Designing a nanobody against GroES

The site on bacterial GroES, the co-chaperonin of GroEL, poses a problem of mixed chemistry. Its strands present leucine, isoleucine, valine and aromatic side chains, with acidic and basic residues close by. A binder has to cover nonpolar surface while accommodating charges that are costly to strip of water. All structures and changes in binding described here are predicted, and none has been measured.

Target: MATATKSDSTTNLKLKPLADRVVCQRDEAEETTAGGIVLPDSAKEKVNRARVIAVGPGKRDDNGTVHPLSVRPGDHVLLNKYGGDEFEVDALKYTIVKESDILAVIEN

Starting nanobody: QVQLVETGGGLVQPGGSLRLSCTASGFTLSTWPMTWYRQAPGKQRELVAVISYTGKRTNYTDSVRGRFTISRDNTKNMVYLQMNSLKPEDTAVYYCNVPFTDSWGQGTQVTVSS

Structure prediction before any mutation:
């Protein structure tokens, strides 16, 4: 646990996903139950939809060919509900996943 | 690639209010989380406020909490920073930014002076 509540609160940190990894921000869950009870953040279920924020360059095969990802920044996607690793920057949550955890691109 | 444009700055007396706006060219802001920063002369750029892409989650640095409100209007592709109860310490150039990018506009100058 860090008390690295740090003066580095600037968000000029660059985060580039490697290989076939994708940084996403999940849609927010329902804040209340059907009965109107406000849920704390810890009780809210993850939703299975997210916005793609950043993508890696793609996997490189043994021949040196890079296989680009099938998603692009800005896409709205379906994710495995519990897939990926969560992290926070400036109190906003993000999820980093492998491309294989992305089930579909939602088209409008 | 992304070009962000901040507007709404100006000269205002202490206790006054300003509303800053953020737009982008060639880019739809409504699909992204957004951040406001500020930088006073001789100081490091510091976080002011953040907003999730849906607009439902926000956070603020302690020095502006309760005085500033970040918001977005996704139908107008705009992100705003409403600044109330302005103090001389709020004098800075204000920038909007998309998290995890290194794209910055010229910013908009806010000067709070009697």
């Amino acid at each position: 646990m860090a008390t690295a509540t740090k003066s580095d609160s600037t968000t000029n940190l660059k985060l580039k996903p490697l290989a076939d990894r994708v940084v996403c921000q999940r849609d927010e869950a329902e804040e209340t139950t059907a009965g109107g009870i406000v849920l704390p953040d810890s009780a809210k279920e993850k939703v299975n939809r997210a916005r793609v924020i950043a993508v890696g360059p793609g996997k490189r095969d043994d021949n040196g060919t890079v296989h680009p990802l099938s998603v692009r920044p800005g896409d709205h996607v379906l994710l495995n509900k519990y897939g990926g690793d969560e992290f926070e920057v400036d109190a906003l949550k993000y999820t980093i996943v492998k491309e294989s955890d992305i089930l579909a691109v939602i088209e409008n | 690639q992304v070009q962000l444009v901040e507007t709404g700055g100006g000269l205002v007396q202490p206790g006054g209010s300003l509303r800053l706006s953020c737009t982008a060219s060639g880019f739809t802001l409504s699909t992204w989380p957004m951040t406001w920063y500020r930088q006073a002369p001789g100081k490091q750029r510091e976080l002011v406020a953040v907003i999730s892409y849906t607009g439902k989650r926000t956070n603020y640095t302690d020095s502006v909490r309760g005085r500033f409100t970040i918001s977005r209007d996704n139908t107008k592709n705009m992100v705003y920073l409403q600044m109330n109860s302005l103090k001389p310490e709020d004098t800075a150039v204000y920038y909007c930014n998309v998290p995890f990018t290194d794209s910055w506009g010229q910013g908009t100058q806010v000067t709070v002076s009697s």

Residues are numbered sequentially along each chain, not by an antibody scheme. The starting nanobody, which touches the target with all three CDR loops and part of its framework, is the first working design. Each mutant is made from, and compared with, the working design of the moment.

Mutant 1. Binding under Y53Q is predicted to be impaired. Tyr53 in CDR2 lies against the target's Gln25 and Arg51, hydrogen-bonds to Asp27, and uses its backbone to bond to Gln25. Glutamine can also make hydrogen bonds, but it lacks the broad ring, which may be what is missed. The mutant has no reliable pose in which to check this.

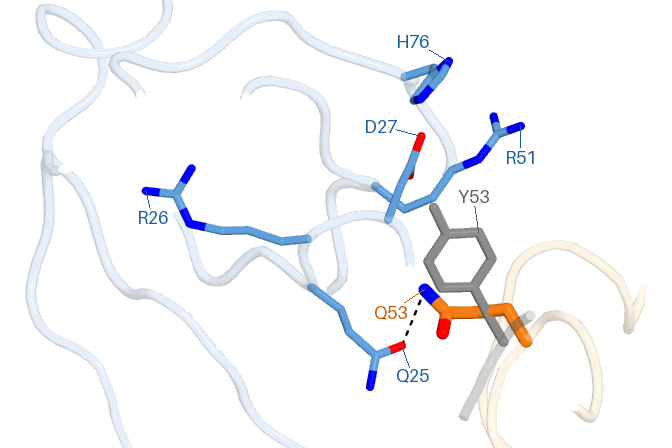
Y53Q near the target's Gln25, Asp27 and Arg51, with the old side chain gray, the new one orange and target residues blue. In every panel, a dashed line is a polar contact in that particular model; the description keeps to bonds found in a majority of the models.

Mutant 2. Together, S52A and F100Y make for a worse binder in the model. Ser52 in CDR2 hydrogen-bonds to the target's Glu28, and Phe100 in CDR3 rests on its Leu15, Ile53, Val89 and Tyr94. One mutation removes a bonding hydroxyl, while the other adds a hydroxyl in nonpolar surroundings. Either could be costly, and the pose is too uncertain to say more.

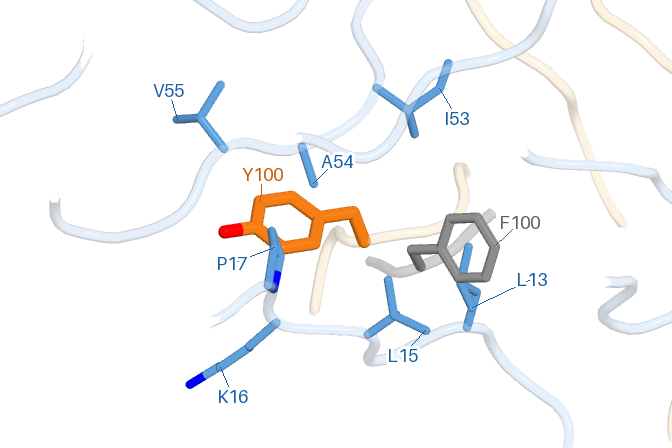
F100Y near the target's Leu15, Ile53 and Ala54.

Mutant 3. In terms of predicted binding, F100A is a step backward. No dependable pose emerges, but a methyl group cannot span the hydrophobic patch that the phenyl ring covers, so lost burial is the likely cause.

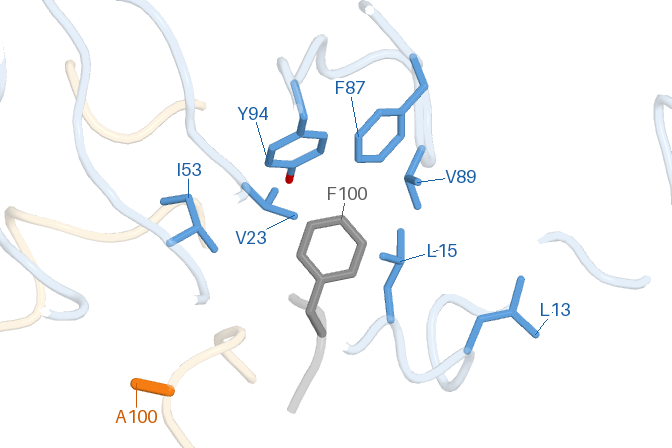
F100A laid onto the earlier design's pose, with the target's Leu15, Ile53, Val89 and Tyr94.

Mutant 4. With K56R included, the binder is expected to track the working design closely. Lys56 in CDR2 leans on the target's Glu28. Arginine keeps that contact and the positive charge, and adds a hydrogen bond to the backbone of Ala29. The extra bond brings no evident gain, perhaps because water serves that backbone equally well. Lys56 stays.

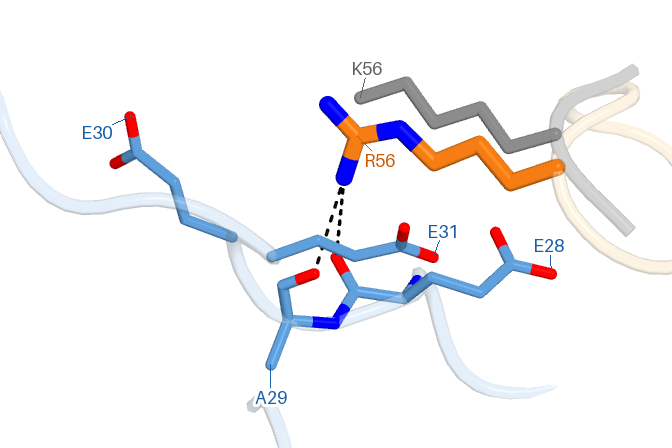
K56R beside the target's Glu28 and Ala29.

Mutant 5. Modelled binding suffers under Y53W with P99L. Tryptophan keeps an aromatic ring at binder position 53, but it is bulkier and lacks tyrosine's hydroxyl. Pro99 only grazes the target's Tyr94, though its rigidity may help shape CDR3. The mutant cannot be placed with confidence, and neither mutation can be singled out.

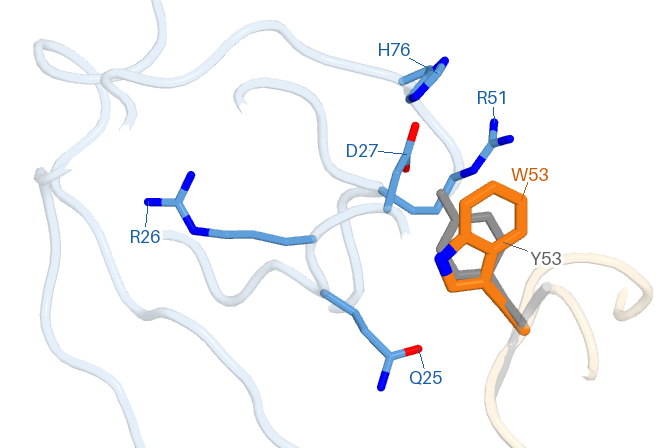
Y53W near the target's Gln25, Asp27 and Arg51.

Mutant 6. Against GroES, T31Y makes for a better predicted binder. Thr31 in CDR1 touches only the target's Arg51, whereas tyrosine keeps that contact and reaches Gly74 too. A flat ring suits both arginine's planar tip and the exposed backbone of a glycine, so broader coverage plausibly explains the gain. This becomes the working design.

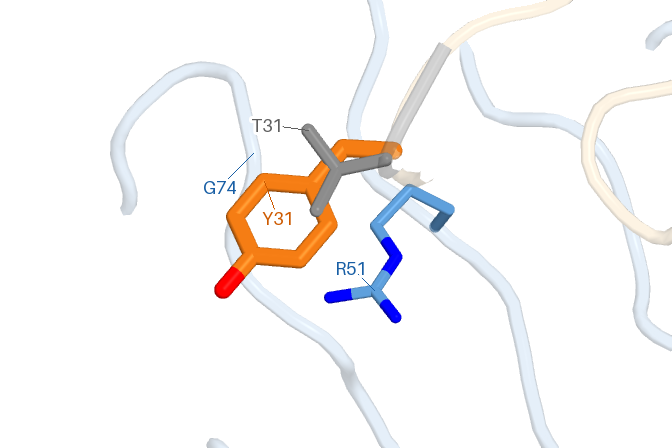
T31Y with the target's Arg51 and Gly74.

Mutant 7. P33G with K56R is a large step backward in computed binding. Pro33 in CDR1 nestles against the target's Gln25, Ile53 and Tyr94, and glycine would remove that surface and loosen the loop. No trustworthy pose is found. Since K56R alone made little difference earlier, suspicion falls on P33G, although it is not tested by itself.

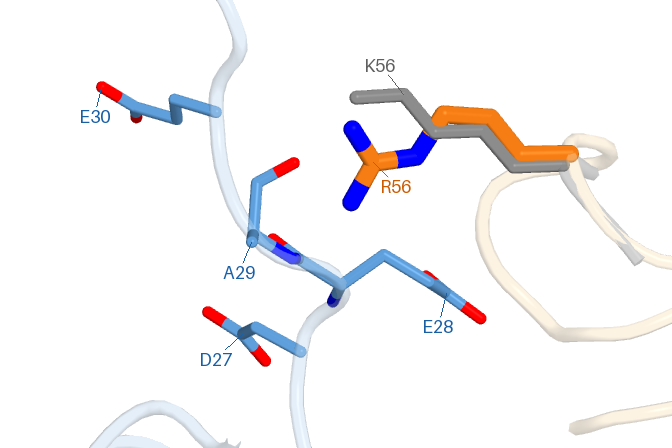
K56R laid onto the earlier design's pose, near the target's Asp27, Glu28 and Ala29.

Mutant 8. Carrying Y31D, the binder is expected to underperform the working design. Aspartate forms a salt bridge with the target's Arg51 but gives up Gly74. Two hydrogen bonds also disappear elsewhere, from the binder's Tyr37 to Asp90 and from its Thr101 backbone to Asn12. An ion pair must pay for displacing water, and here it apparently cannot make up for the ring.

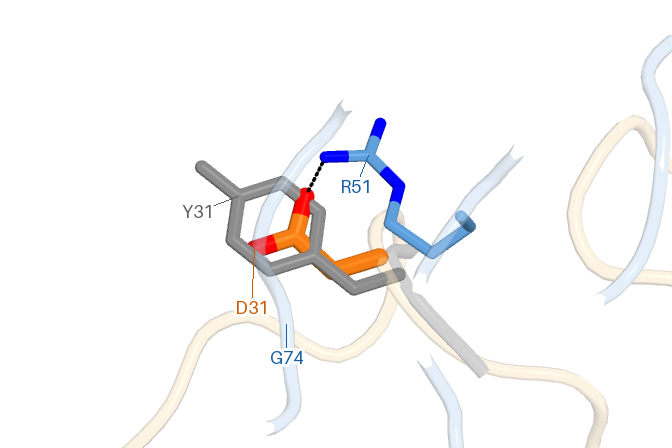
Y31D with the target's Arg51 and Gly74.

Mutant 9. Predicted binding is preserved under T54S with R57K, both in CDR2. Thr54 touches and hydrogen-bonds to the target's Glu28, while Arg57 at this stage lies against Glu28, close to the like charge of Lys93. Serine and lysine only brush Glu28, with lysine also grazing Leu92, and the binder's Thr101 loses its backbone bond to Asn12. These contacts may matter little, or relief of repulsion may offset their loss. Neither mutation is kept.

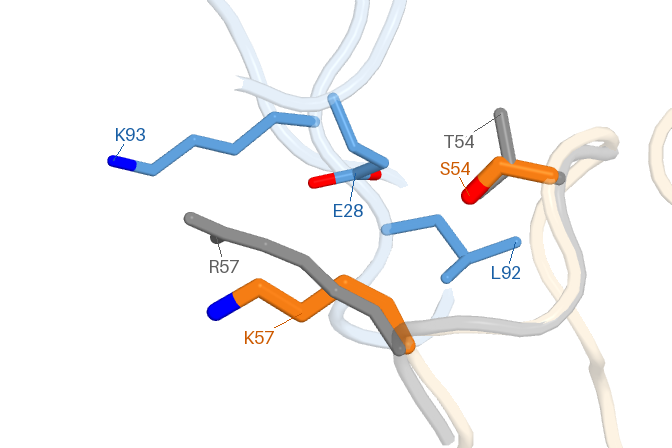
R57K and T54S near the target's Glu28, Leu92 and Lys93.

Mutant 10. The pair W32F and S52R makes for a better binder in the prediction. In CDR1, Phe32 retains tryptophan's contacts with the target's Ile53 and Pro73 and adds Gly74. Arg52 trades serine's hydrogen bond to Glu28 for a salt bridge, lies along Gln25 and Leu92, and bonds to the backbone of Arg26. Meanwhile the binder's Thr54 and Lys56 ease away from Glu28, and Tyr37 from Asn12. Both new side chains reach more of the target, so the credit cannot be divided. Both enter the working design.

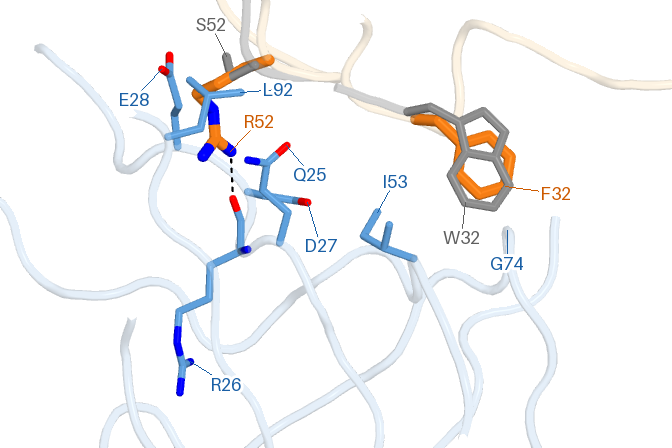
S52R and W32F among the target's Gln25, Arg26, Glu28, Ile53, Gly74 and Leu92.

Mutant 11. For modelled binding, P33R is a major setback, and it leaves no credible pose. Compact proline fits against the target's Gln25, Ile53 and Tyr94, where a long, charged side chain probably has neither room nor a partner. Together with the glycine mutant, this suggests that proline's shape, its stiffness or both are important.

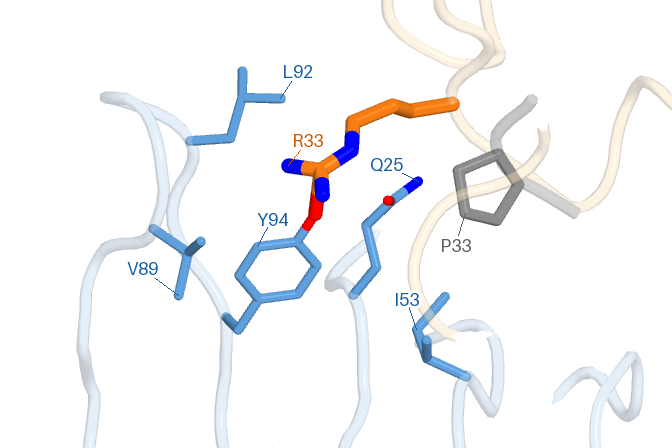
P33R near the target's Gln25, Ile53 and Tyr94.

Mutant 12. With R52Y in place, the binder is predicted to outbind the working design. Tyrosine gives up the salt bridge to the target's Glu28 and the bond to Arg26. It keeps Gln25 and Leu92, and now lies against Lys93, hydrogen-bonding to its backbone. Nearby, the binder's Pro33 gains Leu92, Val50 gains Ala91 and Thr54 regains Glu28, although Phe100 loses Val89. A ring that closes up the packing seems worth more here than the charge pair. Tyr52 is carried forward.

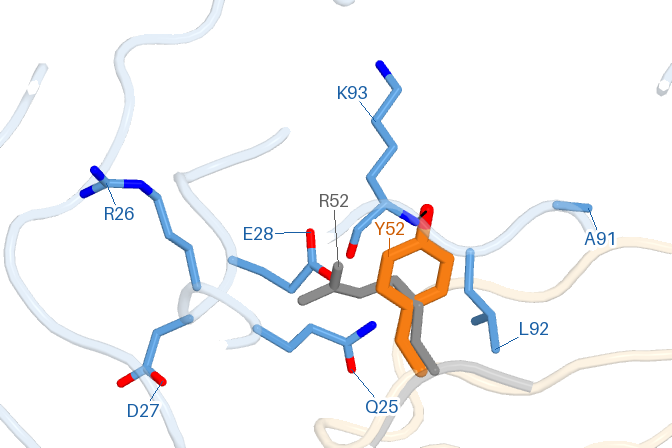
R52Y among the target's Gln25, Arg26, Glu28, Leu92 and Lys93.

Mutant 13. Binding under F32L is computed to be weaker. Leucine holds the target's Ile53 but lets go of Pro73 and Gly74, and the pose shifts. The binder's Phe27, Tyr31 and Phe100 find new contacts, but Pro33 leaves Ile53, Tyr52 no longer packs against Lys93, and Tyr53 loses its backbone bond to Gln25. The aromatic ring may therefore help seat the whole nanobody.

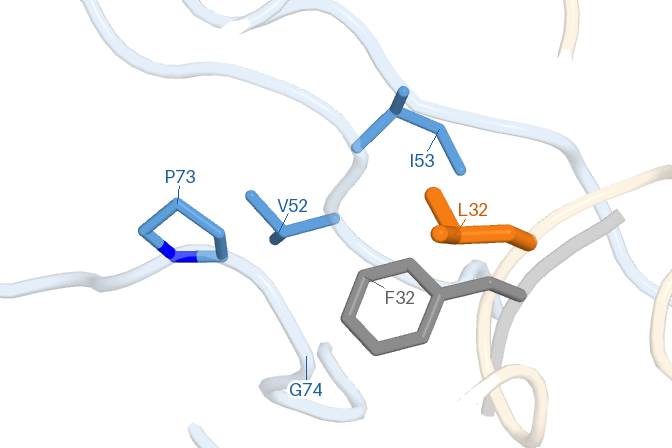
F32L near the target's Ile53, Pro73 and Gly74.

Mutant 14. Y31W makes for an essentially unchanged binder in the model. Tryptophan covers the same target residues as tyrosine, Arg51 and Gly74. An aromatic face seems sufficient, with nothing gained from a second ring. Tyr31 remains.

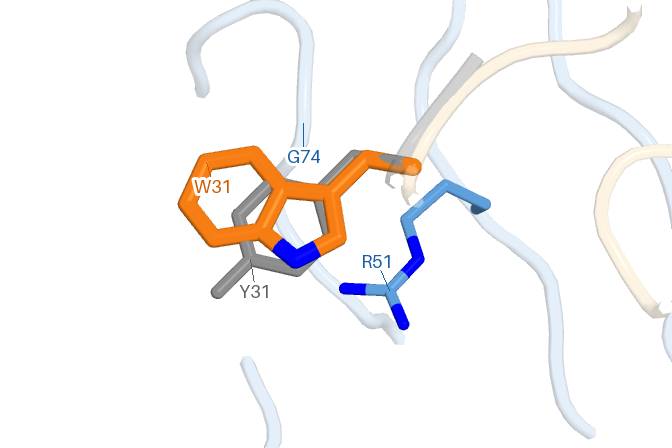
Y31W with the target's Arg51 and Gly74.

Mutant 15. In predicted binding, F100I falls behind the working design. Phe100 by now touches the target's Leu15, Val23, Ile53, Ala54, Phe87 and Tyr94, of which isoleucine retains only Ile53 and Ala54. Hydrophobicity alone appears insufficient, since a shorter, branched side chain leaves much of the patch uncovered.

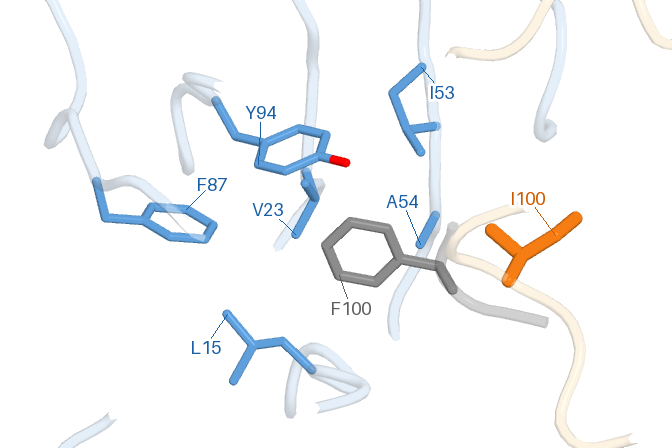
F100I among the target's Leu15, Val23, Ile53, Ala54, Phe87 and Tyr94.

Mutant 16. With K56R in this newer background, the binder is expected to match the working design closely. Lysine rests on the target's Glu28, while arginine merely skims Glu28 and Glu31. The position appears to accept either basic residue, and Lys56 is retained.

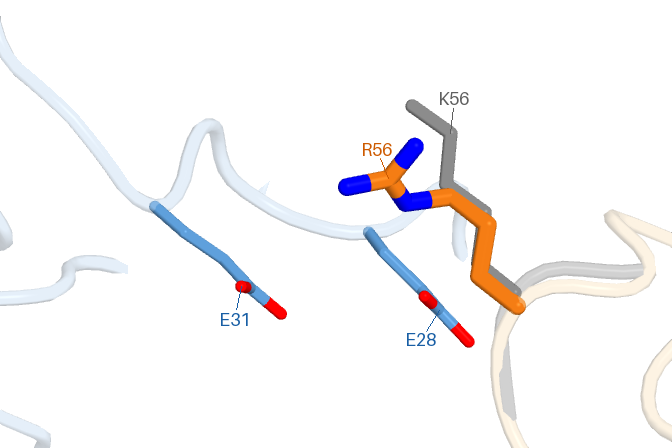
K56R near the target's Glu28 and Glu31.

The best design overall is mutant 12, which differs from the start by T31Y, W32F and S52Y. It is predicted to bind far better than the starting nanobody, and its interface is modelled with confidence.

Final nanobody: QVQLVETGGGLVQPGGSLRLSCTASGFTLSYFPMTWYRQAPGKQRELVAVIYYTGKRTNYTDSVRGRFTISRDNTKNMVYLQMNSLKPEDTAVYYCNVPFTDSWGQGTQVTVSS

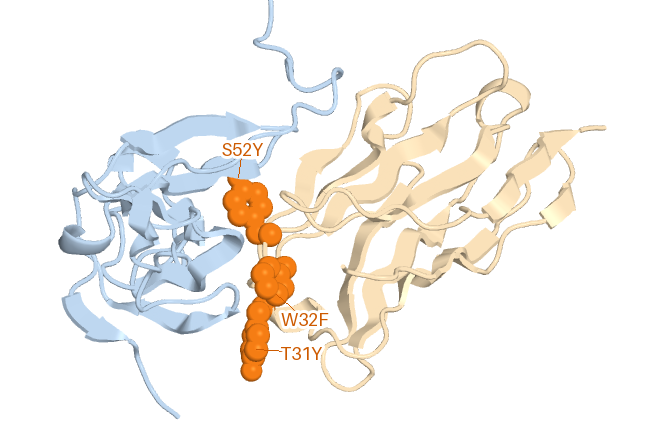
The final complex, with the target pale blue, the binder pale orange and the side chains that differ from the start as orange spheres.

On this target, the predictions favor aromatic rings arranged around a compact proline. Binder position 100 does best with phenylalanine across the patch around the target's Leu15, Ile53 and Tyr94, and Pro33 fits beside it on Ile53 and Tyr94. Position 31 takes tyrosine or tryptophan over the target's Arg51 and Gly74, and position 32 prefers phenylalanine to leucine against Ile53, Pro73 and Gly74. In CDR2, tyrosines at 52 and 53 combine packing with hydrogen bonds, to the target's Lys93 backbone and Asp27 respectively. Binder positions 54, 56 and 57, near the target's Glu28, tolerate the conservative swaps tried.

The predictions argue against replacing Pro33, shrinking the rings at 32, 53 or 100 to nonaromatic side chains, and choosing a residue merely to pair a charge. At both 31 and 52, tyrosine is predicted to bind better than the residue that makes a salt bridge.